Designing a minibinder against the dimethylsulfoniopropionate lyase DddW

The target was DddW from Roseobacteraceae, with the sequence: MKPLPVHVPVDGPAPEHWNDATKGSVMFRTLVDGSHGPTAGLVQGIATIAPGQTEAPHHHDIAETAYVLGGTGSVTLGDRTLEIRPGDSVYIPPQCRHAWTASDSDQLRFLYTFPADRFDDVSYHFERAA

The starting binder was: NNKRVPVDLAQIDRLYRIGLDAVKRGATPEELARLLLRLFAETGQTIVEAASALSWYVNEQDDPDPEAARRLKEVLAAINRANQ

Co-folded model of the target and the binder:
Amino acid sequence: MKPLPVHVPVDGPAPEHWNDATKGSVMFRTLVDGSHGPTAGLVQGIATIAPGQTEAPHHHDIAETAYVLGGTGSVTLGDRTLEIRPGDSVYIPPQCRHAWTASDSDQLRFLYTFPADRFDDVSYHFERAA
Amino acid sequence: NNKRVPVDLAQIDRLYRIGLDAVKRGATPEELARLLLRLFAETGQTIVEAASALSWYVNEQDDPDPEAARRLKEVLAAINRANQ
């Protein structure tokens, strides 16, 4: 497939959630994804986690970056838990166990990026609850 | 296995309007929580999923009455805390 330039308006993509509640109550808005347009090599979206909620611990076979757009919370990276706030960037290496938790006071929003053609190509491996 | 599914926006908008109207009509937090829990049971989602989605939706709206929206969000957060 030949990639082409695209513009994804913020209100265009339909919101989504995991089809399995044990993975966590996360709202996704997919922005750039080869399943929704003629793009390749990058996946981008926005994840939103409600106050006090967690995306369950997992890893994937490729790297991820996340940029915190709003709210506060924490990210678990391996065995470390780090507090995060708007403007923070997080790099998650391949195979690195991680989990996201929103603070009790506000939702946590972050922009995620994967070096992949489509989100469905990212192999998520959810592990036992910590 | 790594599947994401669309949010039912029509359903969530209906819950939003019902909940916001209840706040504007003076529902207590307890009355609002009971109403929302009853509505969530009809969605087929878990309580946490439904409350989280509605909380997100409230934040996406440009509501002319931000105090009513804030009160709705407070009850949704309380529902989530009670159902963790």

All structures and changes in binding described here came from computational prediction, and none was observed in an experiment.

The first design, Val7Ile/Leu9Phe, greatly underperformed the start in silico. Binder Val7 had lain against target Pro15, Glu16 and Met27, and binder Leu9 against Pro15. The larger side chains may have crowded this patch, but the variant could not be placed reliably.

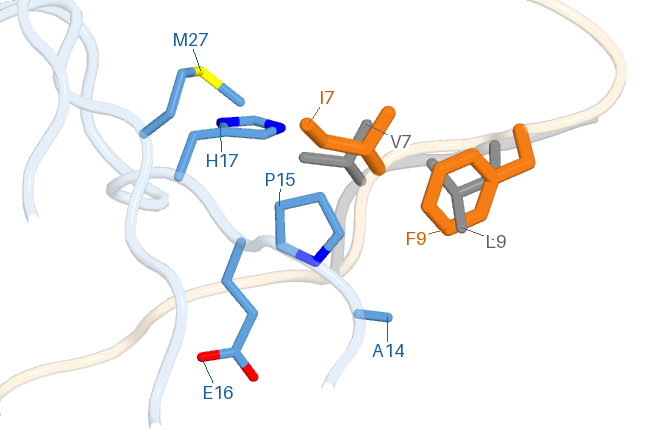
Val7Ile/Leu9Phe near target Pro15, Glu16 and Met27, with old side chains gray, new ones orange and target residues blue. In every panel, a dashed line is a polar contact in that particular model; the text counts only contacts that most of the models share.

With Asn59Gln/Gln84Asp, computed binding went down. Binder Asn59 had hydrogen-bonded to target Gln107, and the longer glutamine kept the contact without the bond. Position 84 only grazed the target either way, so the start remained the running best.

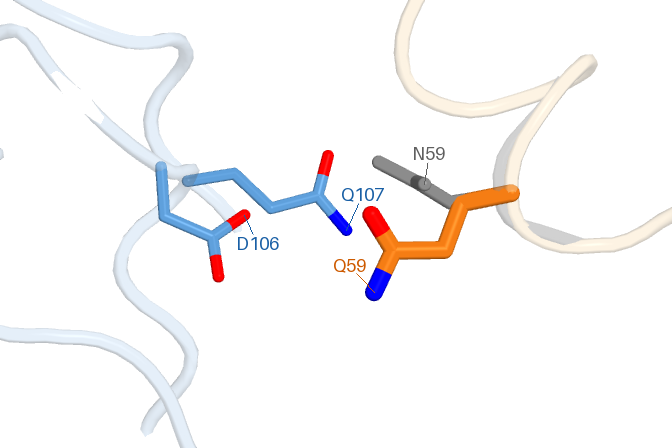
Asn59Gln beside target Asp106 and Gln107.

Ser55Phe/Arg81His improved predicted binding and became the running best. Binder Ser55 had hardly reached target Pro51, whereas phenylalanine rested against Pro51, Asp106 and Gln107. Aromatic rings sit well against proline, and the binder's His81 only brushed the target, so Phe55 was the likelier contributor.

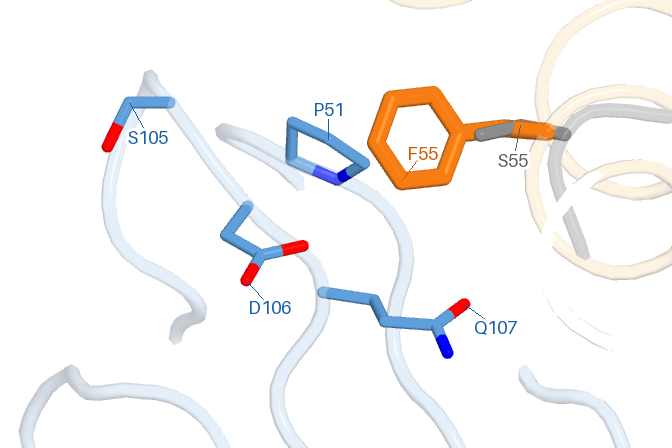
Ser55Phe beside target Pro51, Asp106 and Gln107.

Val7Ile/Glu49Asp/Glu60Arg was predicted to destabilize the complex and was dropped. Binder Glu60 had formed a salt bridge with target Arg29, and arginine put a positive charge there instead. That repulsion may have outweighed a new hydrogen bond from binder Asp49 to target Ser25.

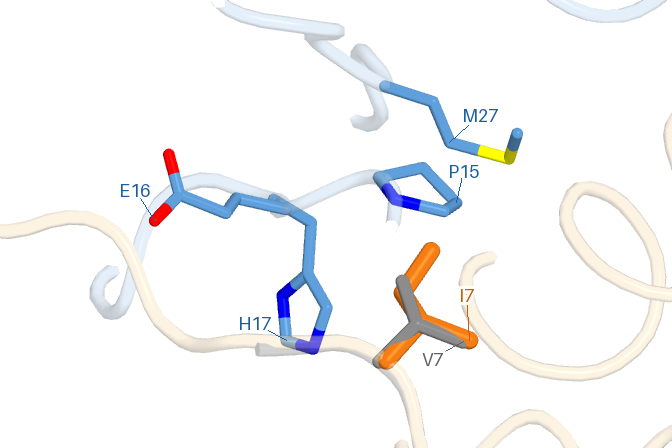
Val7Ile among target Pro15, Glu16, His17 and Met27.

For Val48Thr/Glu49Thr/Asn59Ser, predicted binding was essentially unchanged, and the running best stayed. Both new threonines made hydrogen bonds with target Ser25, Thr49 through its backbone. However, the short Ser59 lost the bond to target Gln107, so gains and losses may have cancelled.

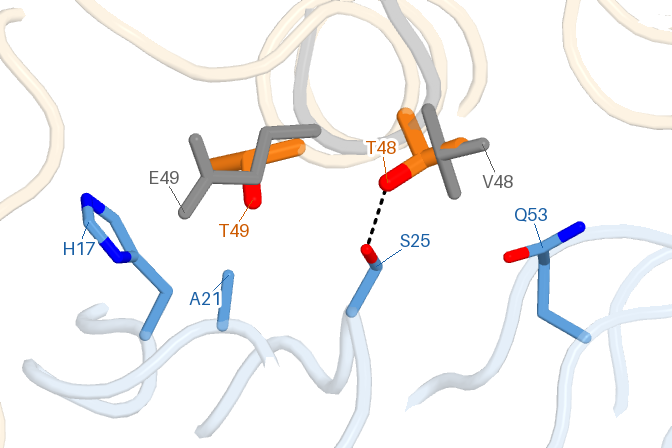
Glu49Thr and Val48Thr near target His17, Ser25 and Gln53.

Gln45Met/Val48Thr/Asn80Leu outperformed the running best in silico and replaced it. Binder Asn80 had touched target Gln53; leucine also reached Ala50, and its backbone hydrogen-bonded to Gln53. Met45 scarcely met the target and Thr48 kept valine's contact, so the added nonpolar contact at 80 was a plausible cause, though it was not isolated.

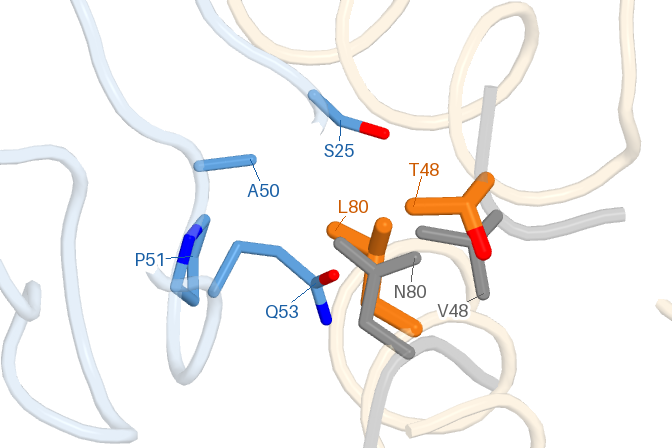
Asn80Leu and Val48Thr near target Ala50 and Gln53.

Computed binding fell sharply with Ser52Lys/Leu80His, which was discarded. Binder Ser52 had sat near target Ser25, Ala50 and Gln53, perhaps with little room for lysine, and histidine made the neighbouring contact at 80 more polar. No dependable model of the complex emerged to check either idea.

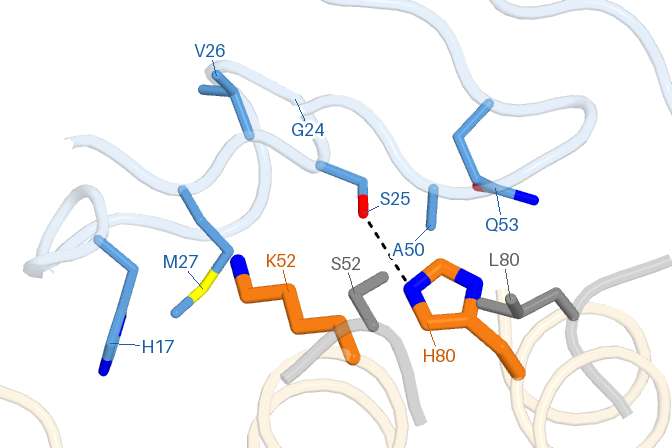
Leu80His and Ser52Lys near target Ser25, Ala50 and Gln53.

Lys3Arg/Leu9Ile/Phe55Tyr left predicted binding about level and was not kept. Binder Arg3 retained the backbone hydrogen bond to target Asn19, and Ile9 still touched target Pro15. Tyr55 preserved the ring's contacts and added a hydrogen bond to target Asp106, with no net benefit to the design.

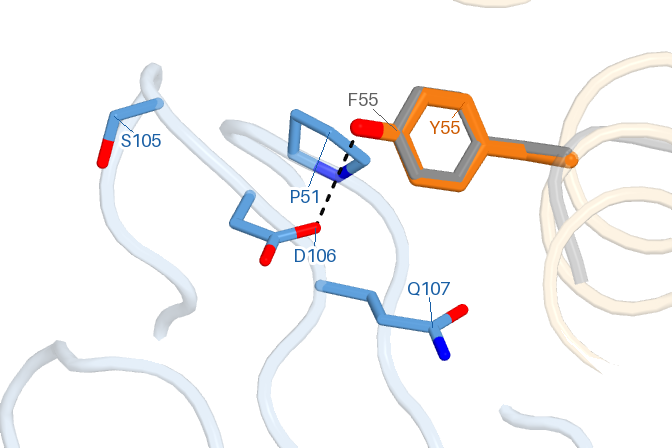
Phe55Tyr beside target Pro51, Asp106 and Gln107.

Asn2Pro/Pro6Ser/Leu80Met made no appreciable difference to computed binding, so the running best stood. Binder Pro2 gave up asparagine's hydrogen bonds to the target backbone at Phe119, Val122 and Tyr124 but made one with Asn19. Position 6 stayed peripheral, and Met80, nonpolar like leucine, still covered target Ala50 and Gln53.

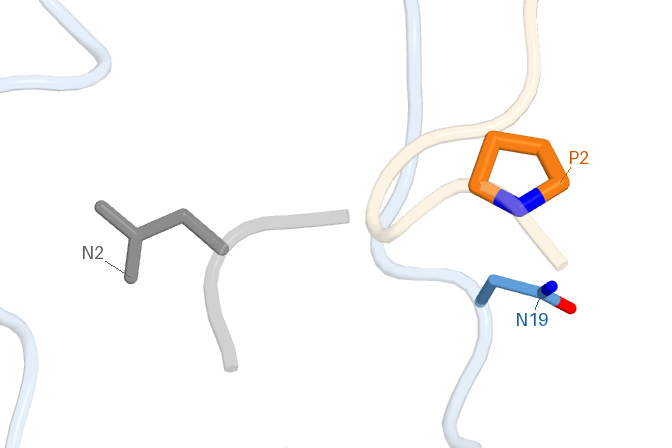
Asn2Pro near target Asn19, with the old binder laid onto the new pose.

Asn2Gly/Val7Lys/Phe55Trp was expected to be a much weaker binder and was set aside. It removed the side chain at 2, brought a charge to the binder's contact with target Pro15 and Met27, and enlarged the ring beside target Pro51. Its placement was too uncertain to tell which mattered.

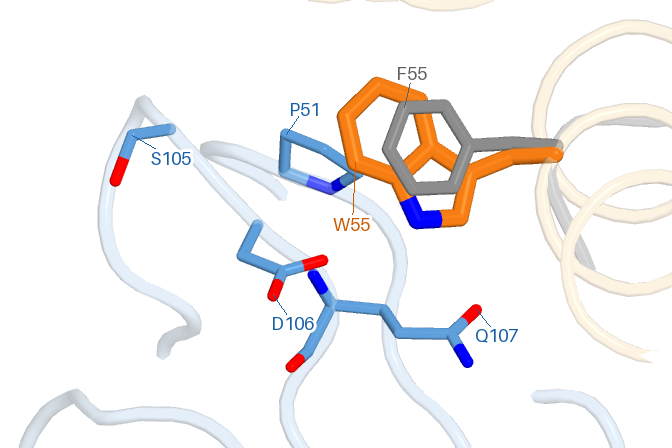
Phe55Trp near target Pro51 and Gln107, with the variant laid onto the earlier design's pose.

Leu15Met/Glu49Thr/Pro66Lys was predicted to stabilize the complex and became the running best. Binder Glu49 had only skimmed the target, whereas the compact threonine nestled against target His17 and hydrogen-bonded to Ser25 through both backbone and side chain. Positions 15 and 66 made no lasting target contact, which pointed to Thr49, although effects on the binder's own fold could not be excluded.

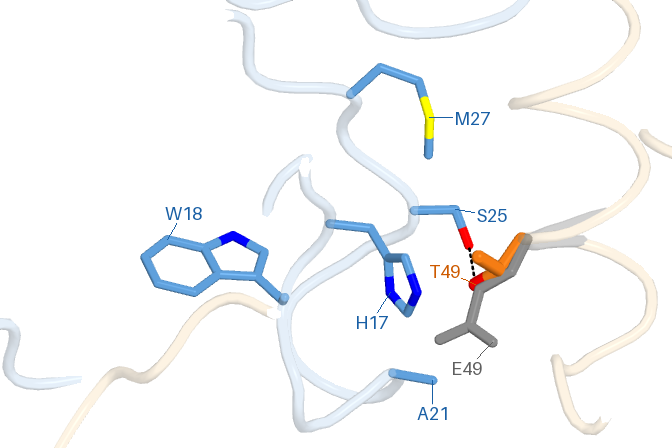
Glu49Thr near target His17, Ala21 and Ser25.

With Arg4Trp/Val7Lys/Leu80Tyr, predicted binding was greatly reduced, and the design was dropped. Binder Arg4 had stretched along target Glu16, Trp18, Phe28 and Phe119 and hydrogen-bonded to Tyr112. A rigid tryptophan might not fit there, but two nonpolar contacts were altered as well, and the modelled complex was unreliable.

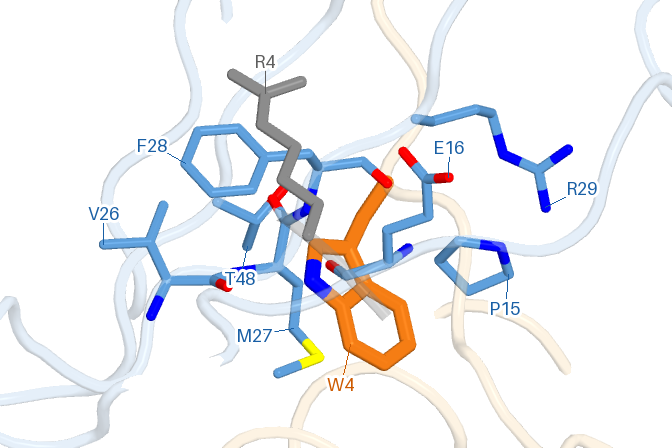
Arg4Trp near target Glu16 and Phe28, with the variant laid onto the earlier design's pose.

Asn2Asp/Val5Asn/Thr48Leu underperformed in silico and was not kept. Binder Asp2 traded contacts with target Trp18 and Tyr124 for a salt bridge to Lys23, while Asn5 added a hydrogen bond to target Asn19 and Leu48 remained marginal. The binder's Arg4 also lost its bond to target Tyr112, though it found other partners, so the contacts gave no simple explanation.

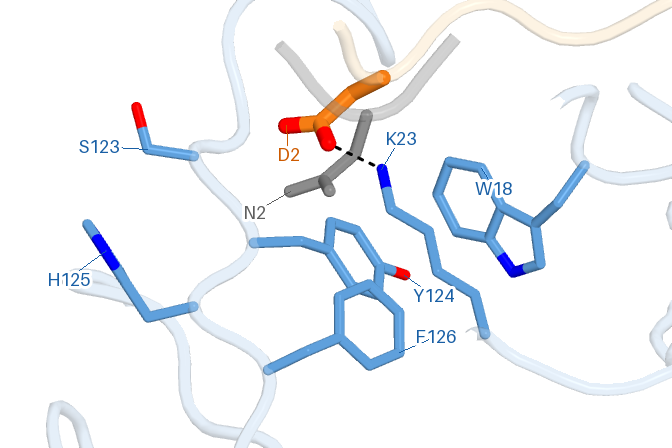
Asn2Asp near target Trp18, Lys23 and Tyr124.

Thr48Val/Phe55Tyr/Leu80Asn lowered computed binding, leaving the running best in place. Binder Tyr55 matched phenylalanine's contacts, and Val48 touched target Gln53. Asn80 lost the contact with target Ala50 and the backbone bond to Gln53, which supported the earlier reading of Leu80 without proving it.

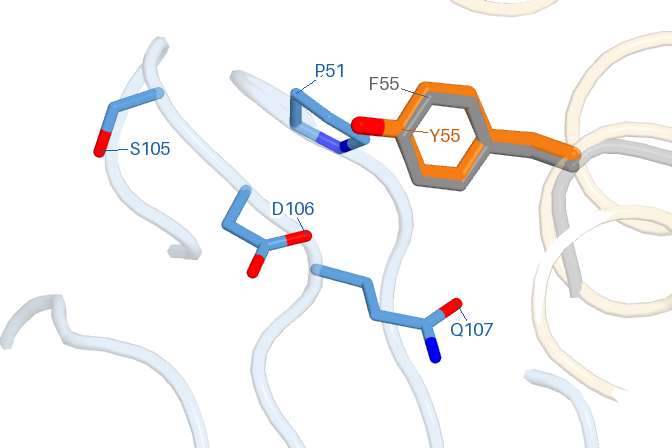
Phe55Tyr beside target Pro51 and Gln107.

Val7Arg/Trp56His/Asn59Gln was predicted to destabilize the complex severely and was discarded. Binder Trp56 had spanned target Pro15, Met27 and Thr48; histidine gained hydrogen bonds but no longer reached Pro15. Arg7 brought a charge beside that same proline, and Gln59 again lacked the bond to target Gln107. New polar contacts apparently could not make up for these changes.

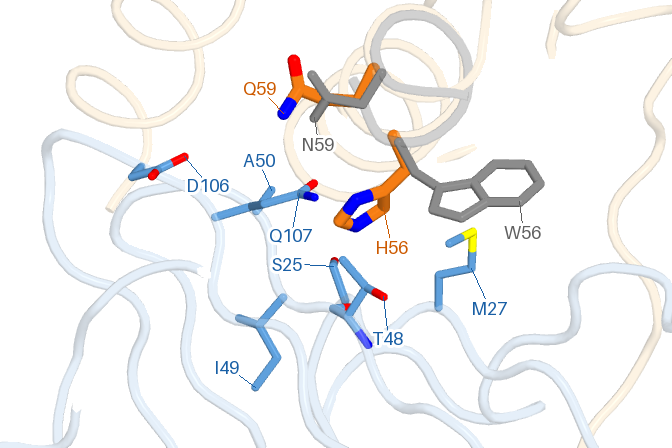
Trp56His and Asn59Gln near target Met27, Thr48 and Gln107.

Ser52Tyr/Ala53Tyr/Leu80Tyr was expected to be a far weaker binder and was not carried forward. The new tyrosines all made hydrogen bonds, to target Gln107, His17 and the Pro51 backbone respectively. Yet position 80 left target Ala50 and Gln53, and binder Thr49 lost contact with target His17, suggesting that the bulky rings displaced a better fit.

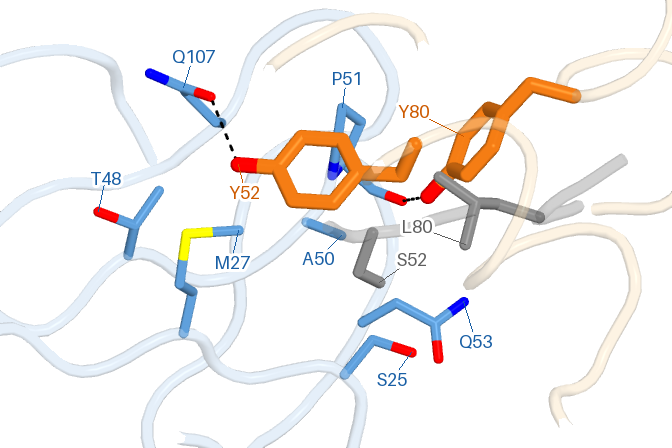
Ser52Tyr and Leu80Tyr near target Ala50, Pro51, Gln53 and Gln107.

For Asn2Gln/Arg4Leu/Val7Ile, predicted binding was reduced. Binder Leu4 kept arginine's nonpolar contacts but could not hydrogen-bond to target Tyr112. Gln2 and Ile7 found some new partners, while binder Thr49 lost its bonds to target Ser25, so the cost may have been spread across the interface.

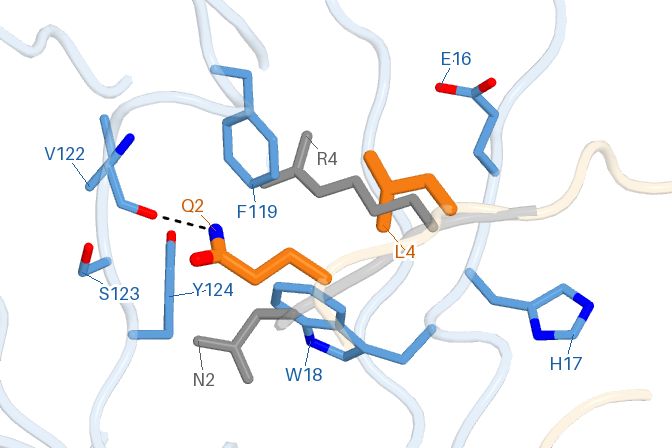
Arg4Leu and Asn2Gln near target Glu16, Trp18, Phe119 and Val122.

The best design overall was therefore the one reached with Leu15Met/Glu49Thr/Pro66Lys, which also carried Ser55Phe/Arg81His and Gln45Met/Val48Thr/Asn80Leu. It far outperformed the start in silico, with a confidently predicted interface.

Its sequence was: NNKRVPVDLAQIDRMYRIGLDAVKRGATPEELARLLLRLFAETGMTITTAASALFWYVNEQDDPDKEAARRLKEVLAAILHANQ

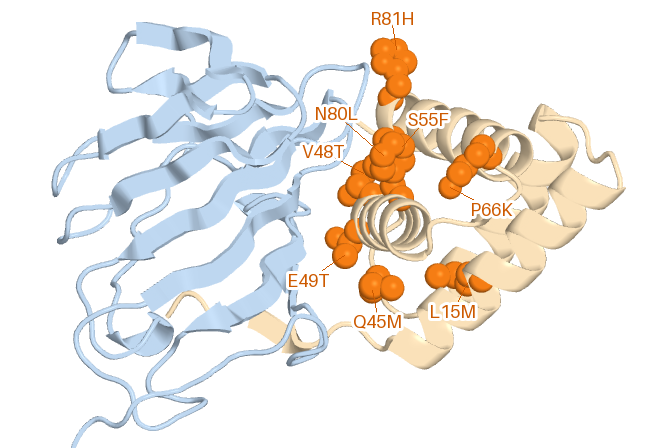
The final complex, with the target pale blue, the binder pale orange and side chains that differ from the start as orange spheres.

Because edits always came in groups, the preferences at individual positions remained inferences. Near the binder's N-terminus, the predictions favored backbone hydrogen bonds from residues 3, 5 and 7 to target Asn19, His17 and Pro15. They favored arginine at 4, with its long stem against the target's aromatic residues and its polar tip at Tyr112, along with valine at 7 and an aliphatic residue at 9 beside target Pro15.

On the binder's helices, the predictions favored threonine at 49 for target His17 and Ser25, phenylalanine or perhaps tyrosine at 55 for target Pro51, and tryptophan at 56 for target Pro15 and Met27. They also favored asparagine at 59 for target Gln107, and leucine or methionine at 80 for target Ala50 and Gln53. They disfavored designs with larger or charged residues at 7, bulk at 52 and 53, polar or aromatic residues in place of Leu80, or a positive charge at 60 facing target Arg29. Extra hydrogen bonds alone did not reliably improve predicted binding; the designs that advanced added well-fitting contacts where the binder had only lightly touched the target.